# A nanobody interface with a DinB family protein

The target was a DinB family protein from Bacteroidota. Its site combined helices rich in histidine and arginine with a pair of strands and the loop between them.

Target sequence: MQKQIADRIIFLCDVLPDKFRQIPAADFQTWPQPTKWSQQEILGHLIDSAANNHQRFVRGQIEDTPTVFYQQDQWVNIQAYQQENKDILISLWESYNRHLAHVITQVANENLEKECRGKDGSTVTLAFLIEDYLRHLEHHLHQIIVY

Starting nanobody sequence: QVQLQESGGGLVQAGGSLTLSCAVSGLISSLDRMGWFRQAPGKEREFVAAIITGNGYSYYTDSVKGRFTISRDNAKNTVFLQMNSLKPEDTAVYYCAATRRLSDNVLYFEDNVDYWGQGTQVTVSS

Folding the sequences together gives this model.
Amino acid sequence: MQKQIADRIIFLCDVLPDKFRQIPAADFQTWPQPTKWSQQEILGHLIDSAANNHQRFVRGQIEDTPTVFYQQDQWVNIQAYQQENKDILISLWESYNRHLAHVITQVANENLEKECRGKDGSTVTLAFLIEDYLRHLEHHLHQIIVY
Amino acid sequence: QVQLQESGGGLVQAGGSLTLSCAVSGLISSLDRMGWFRQAPGKEREFVAAIITGNGYSYYTDSVKGRFTISRDNAKNTVFLQMNSLKPEDTAVYYCAATRRLSDNVLYFEDNVDYWGQGTQVTVSS
Repeated sequence: MQKQIADRIIFLCDVLPDKFRQIPAADFQTWPQPTKWSQQEILGHLIDSAANNHQRFVRGQIEDTPTVFYQQDQWVNIQAYQQENKDILISLWESYNRHLAHVITQVANENLEKECRGKDGSTVTLAFLIEDYLRHLEHHLHQIIVY
Repeated sequence: QVQLQESGGGLVQAGGSLTLSCAVSGLISSLDRMGWFRQAPGKEREFVAAIITGNGYSYYTDSVKGRFTISRDNAKNTVFLQMNSLKPEDTAVYYCAATRRLSDNVLYFEDNVDYWGQGTQVTVSS
């Protein structure tokens, strides 16, 4: 499970950054609707997702049911991804996800049943969080580019 | 458009069981997650249970773990909440909820609900 998910993340990192760089900057920054993220803001959200799931994958193995959640819309807004350099965002997304793929491979099987807690008090396992990270990642990547 | 209609609420004695149903109609294939919330008198609405439509993973608030089970019948487009070992503290209006929005805050469904049902009253007497 961990290896398959990590291999998929590495594949995405091998293929997608060059495709992102080929998207014209004007298109990358276009808001499709007043209340929707641009492609650049979606990529920023995926960096935020990487940061918060990094916390879950590491702290979930060390702490007893750590609480990890974030206000994703506020994070994108406050960090102003729309105004940041496109190449910096692409490089950060790639490097962070290569690192997360490594972290995922290092999660021992006996730790997969350890849990994290959400804002509402509910809990899920690390096994679920690792699978859900990839599902969420590809959901948003498909909003940026066809692959 | 998606429409949600709950049924199955009522009065039950403590220790009893009840099954809530949520009939889902409209553009069902666009939904990422469905679930149940509840609101007790004088309290804020709180998360109870959710199921992810793509893979069937379900999760629960701590106070109902082991007593409640969420399930889905894809053929009938219906979501169920089986409530066992009911307590007076479970008394609330129960709302079916759904979202199209995928969030990696898996445990933070409340801020991403796109569709709400009308609610069904569950009353657990001592």

Residues are numbered sequentially along each chain, without an antibody numbering scheme. All structures and effects were computed, and none was measured by experiment. Each design was built on the best design so far and compared with it.

## CDR2 and the middle of CDR3

Design 1 changed isoleucine 52 to aspartate, aspartate 104 to asparagine and valine 106 to histidine, and the predicted outcome was a decline in binding. Ile52 and Val106 had rested against target Phe128, while Asp104 had hydrogen-bonded to target Ser49, Asn53 and Tyr70. Polar groups may have suited the phenyl ring poorly, but the variant could not be placed reliably and no edit could be singled out.

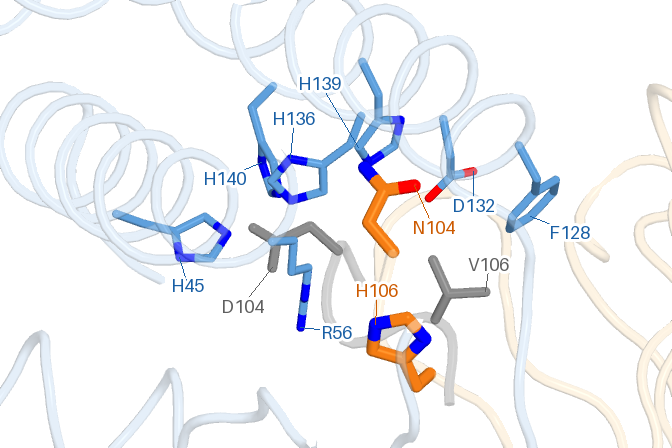
Aspartate 104 to asparagine and valine 106 to histidine, overlaid on the earlier pose near target Arg56 and Phe128, with old side chains gray, new ones orange and target residues blue. Throughout, dashed lines are the polar contacts of just the one model drawn; only those that persist from model to model count as bonds in the text.

Owing to tyrosine 59 to asparagine in design 2, the modelled complex weakened. The CDR2 ring had lain against target Val124, which a small amide probably could not cover, although the new pose was uncertain.

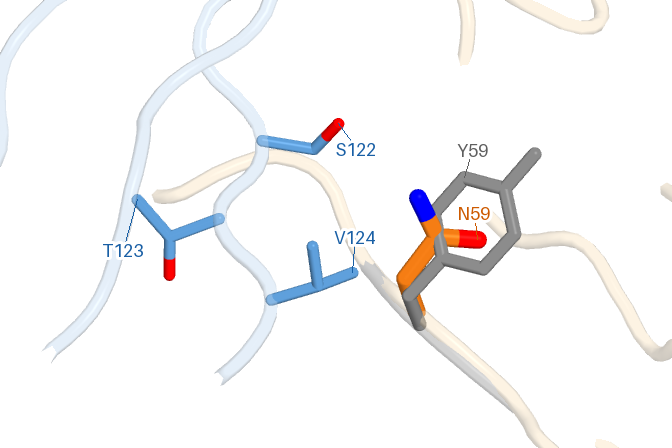
Tyrosine 59 to asparagine, overlaid on the earlier pose by target Ser122, Thr123 and Val124.

In design 3, with serine 103 to glutamate, asparagine 105 to phenylalanine and valine 106 to glycine, the predicted hold was stronger. Asn105 had hydrogen-bonded to target Arg56 and Tyr70; Phe105 instead settled against target Gly118, Val124, Phe128 and Leu129. Glu103 lost the serine's hydrogen bond to target Gln72, and Gly106 only grazed the target loop. Burying a ring plausibly helped, though the edits were not separated. All three were carried forward.

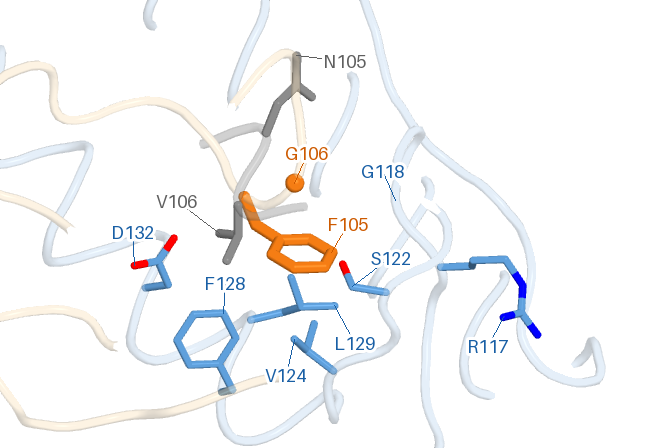
Asparagine 105 to phenylalanine and valine 106 to glycine, near target Gly118, Val124, Phe128 and Leu129.

With isoleucine 52 to valine, tyrosine 59 to aspartate and phenylalanine 105 to tyrosine, design 4 was expected to bind far less avidly. All three original residues had touched the target's nonpolar patch around Val124 and Phe128. Shorter or more polar replacements may have fitted it badly, but no dependable pose emerged.

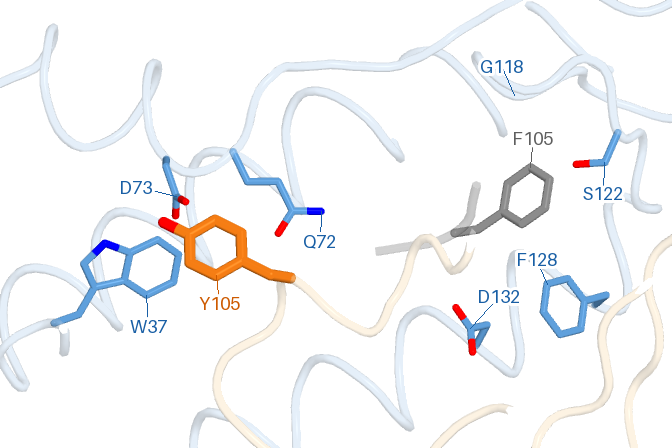
Phenylalanine 105 to tyrosine, overlaid on the earlier pose near target Gly118, Ser122 and Phe128.

## CDR3 along the helices and the loop

Swapped into the best design so far, leucine 102 to lysine impaired predicted binding in design 5. Leu102 had leaned on target Arg135, His136 and His139. Lysine kept the His139 contact and gained a backbone hydrogen bond with target His140, but brought its positive charge near Arg135, a likely source of repulsion.

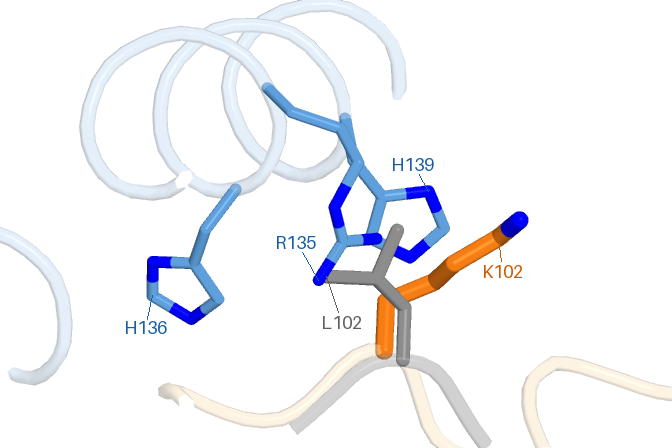
Leucine 102 to lysine, beside target Arg135, His136 and His139.

Design 6 combined tyrosine 59 to proline, aspartate 104 to alanine and phenylalanine 105 to tryptophan, and the computed verdict was strongly unfavorable. Proline removed the ring against target Val124, alanine could not keep Asp104's salt bridge to target Arg56, and tryptophan enlarged a well-surrounded side chain. Without a reliable pose, the cause remained open.

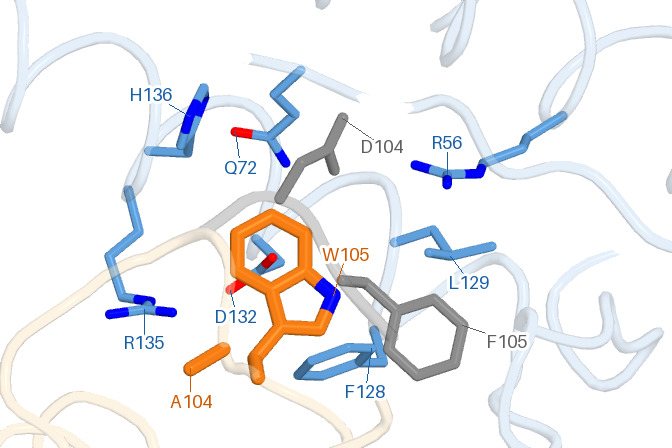
Aspartate 104 to alanine and phenylalanine 105 to tryptophan, overlaid on the earlier pose near target Arg56, Phe128 and Leu129.

Design 7 changed leucine 107 to glutamate, with essentially no change in predicted binding. Leucine had touched target Phe69, Tyr70 and Gln72, whereas glutamate touched only Gln72. The position apparently tolerated charge, but the edit was not kept.

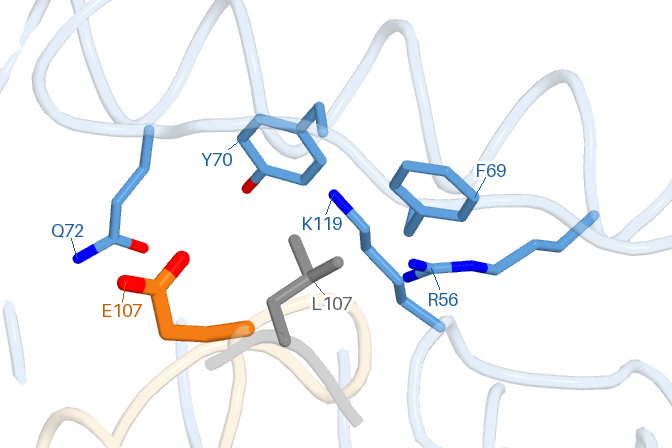
Leucine 107 to glutamate, near target Phe69, Tyr70 and Gln72.

Owing to arginine 101 to tyrosine in design 8, the modelled complex strengthened. Arginine had made no lasting contact, while tyrosine lay against target His139. A neutral ring probably suited this basic helix better, even though binder Asp32 lost its salt bridge to target Arg135. The edit was kept.

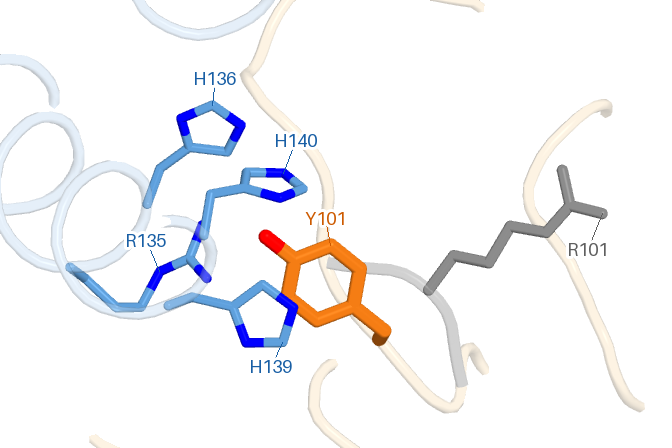
Arginine 101 to tyrosine, beside target Arg135 and His139.

In design 9, with serine 58 to alanine, leucine 107 to aspartate and phenylalanine 109 to leucine, the predicted hold was stronger. Where Leu107 had simply touched target Gln72, Asp107 hydrogen-bonded to it and formed a salt bridge with target Lys119. Leu109 traded a backbone hydrogen bond with target Asp120 for packing against Lys119 and Asp120, and position 58 made no steady contact either way. The charge pair may have contributed, but it was not tested alone. All three edits were retained.

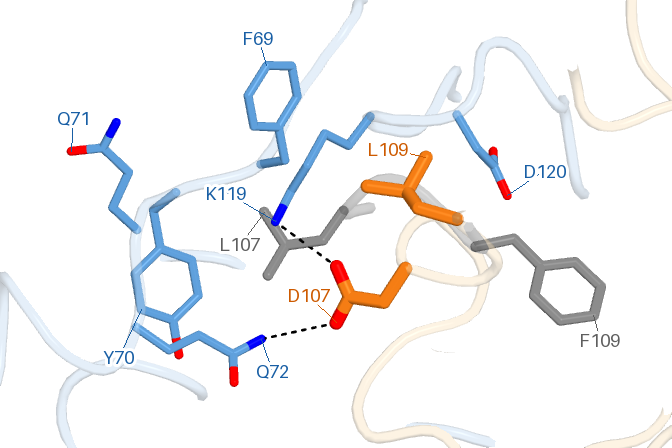
Leucine 107 to aspartate and phenylalanine 109 to leucine, near target Gln72, Lys119 and Asp120.

## CDR2 and CDR3 around the strands

With tyrosine 57 to alanine, design 10 was expected to bind less avidly. The CDR2 tyrosine had covered target Val124 and Phe128 and hydrogen-bonded to the backbone of target Thr125. Alanine retained only the Phe128 contact, presumably being too short for the rest.

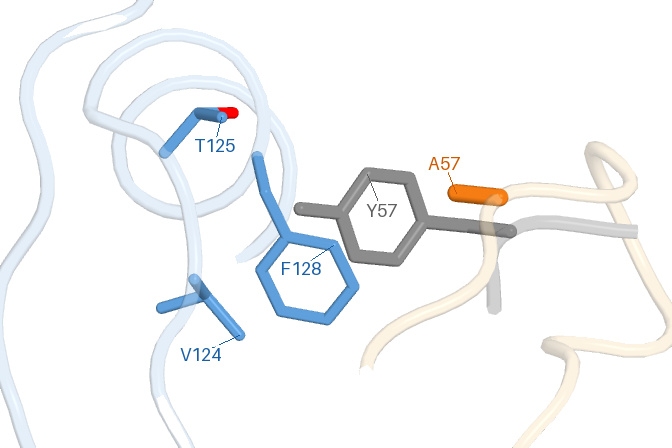
Tyrosine 57 to alanine, beside target Val124, Thr125 and Phe128.

Swapped in together for design 11, tyrosine 59 to threonine, tyrosine 101 to arginine and glycine 106 to arginine greatly impaired predicted binding. The two rings had contacted target Val124 and His139, respectively, and Gly106 had come to share a backbone hydrogen bond with target Asp120. Lost packing or crowding at the loop could have been responsible, but the pose was too uncertain to tell.

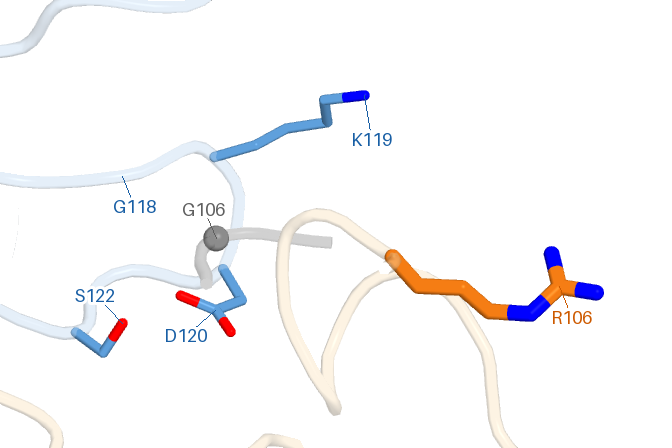
Glycine 106 to arginine, overlaid on the earlier pose near target Gly118, Lys119 and Asp120.

Design 12 combined tyrosine 101 to aspartate, glycine 106 to lysine and tyrosine 108 to glutamate, and the computed verdict was strongly unfavorable. It removed the ring on target His139 and put charges at two positions whose backbones had bonded to target Asp120. No trustworthy pose was found, leaving each edit's share unknown.

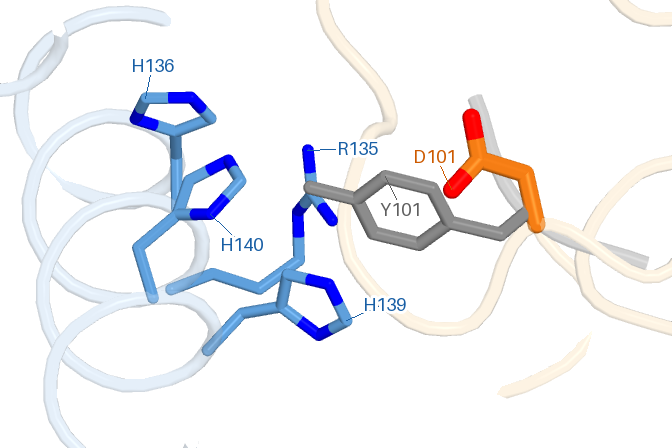
Tyrosine 101 to aspartate, overlaid on the earlier pose near target Arg135 and His139.

Design 13 changed asparagine 55 to histidine, phenylalanine 105 to tryptophan and glycine 106 to asparagine, and the predicted outcome was a steep decline. His55 newly reached target Glu131, and Trp105 kept the phenylalanine's partners while adding a hydrogen bond to target Ser122. However, Asn106 rested on target Gly118, and the backbone bonds from binder positions 106 and 108 to target Asp120 vanished, as did that from binder Tyr60 to target Thr123. Extra bulk may have disturbed the close backbone fit.

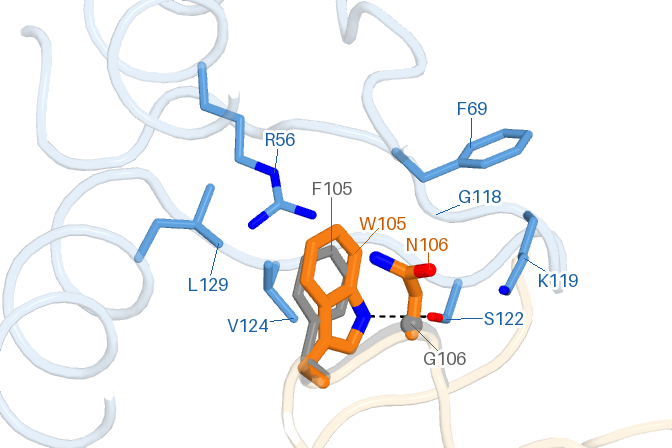
Phenylalanine 105 to tryptophan and glycine 106 to asparagine, near target Gly118, Ser122 and Val124.

## CDR1 and CDR2

Owing to isoleucine 52 to tyrosine in design 14, the modelled complex strengthened. Isoleucine had touched only target Phe128, whereas the longer ring also reached target Arg135, and binder Asp32 regained its salt bridge to that arginine. These gains apparently outweighed the loss of binder Phe105's contact with Phe128. The edit was carried forward.

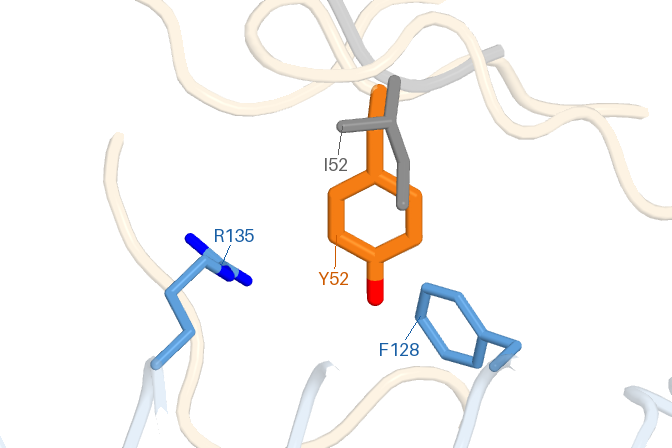
Isoleucine 52 to tyrosine, beside target Phe128 and Arg135.

In design 15, with serine 29 to aspartate, the predicted hold was about the same. Neither side chain at this CDR1 position engaged the target steadily, and serine was retained.

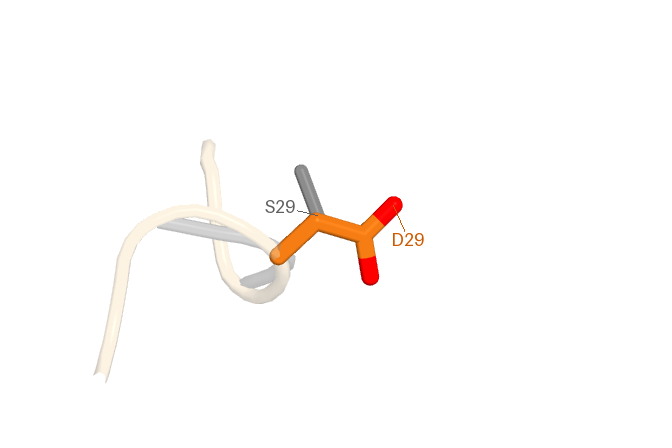
Serine 29 to aspartate, with no target residue near enough to draw.

With tyrosine 57 to glycine, design 16 was expected to bind far less avidly. Glycine lost target Val124 and Thr125 and only brushed Phe128. As with alanine, the missing ring was the likely cause, perhaps compounded by greater backbone flexibility.

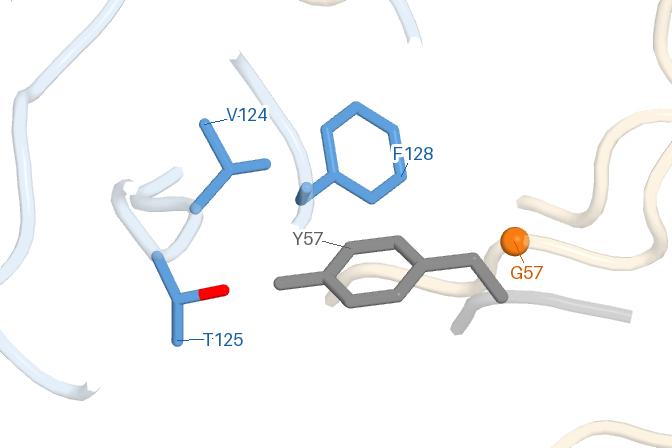
Tyrosine 57 to glycine, beside target Val124, Thr125 and Phe128.

## The whole interface

The best overall was design 14, which accumulated the edits of designs 3, 8, 9 and 14. Its interface was modelled with confidence, and its predicted binding was far better than that of the start.

Final sequence: QVQLQESGGGLVQAGGSLTLSCAVSGLISSLDRMGWFRQAPGKEREFVAAIYTGNGYAYYTDSVKGRFTISRDNAKNTVFLQMNSLKPEDTAVYYCAATRYLEDFGDYLEDNVDYWGQGTQVTVSS

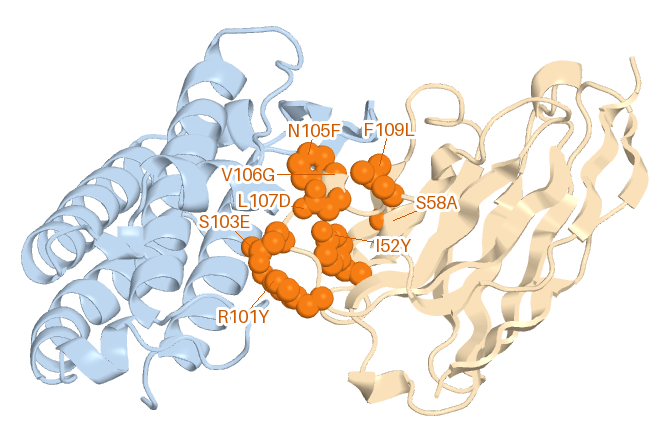
The final complex, with the target pale blue, the binder pale orange and side chains differing from the start as orange spheres.

The predictions favored aromatic cover for the target's strands and neighboring helix. Single edits supported binder Tyr52 against Phe128 and Arg135, Tyr57 and Tyr59 around Val124, and Tyr101 against His139. Binder Phe105, lying against Val124 and Leu129, and Gly106, close to the loop backbone, were supported only by combined edits.

Around these, the favored design matched charges. Binder Asp32, Asp104 and Asp107 paired with target Arg135, Arg56 and Lys119, respectively, while binder Glu103 hydrogen-bonded to target His45, His136 and His140. In the framework, Asp62 and Lys65 paired with target Arg117 and Glu115.

The predictions argued against shrinking the binder's tyrosines at 57 and 59, against positive charge at 102 near target Arg135 and, less certainly, against adding bulk at 105 and 106.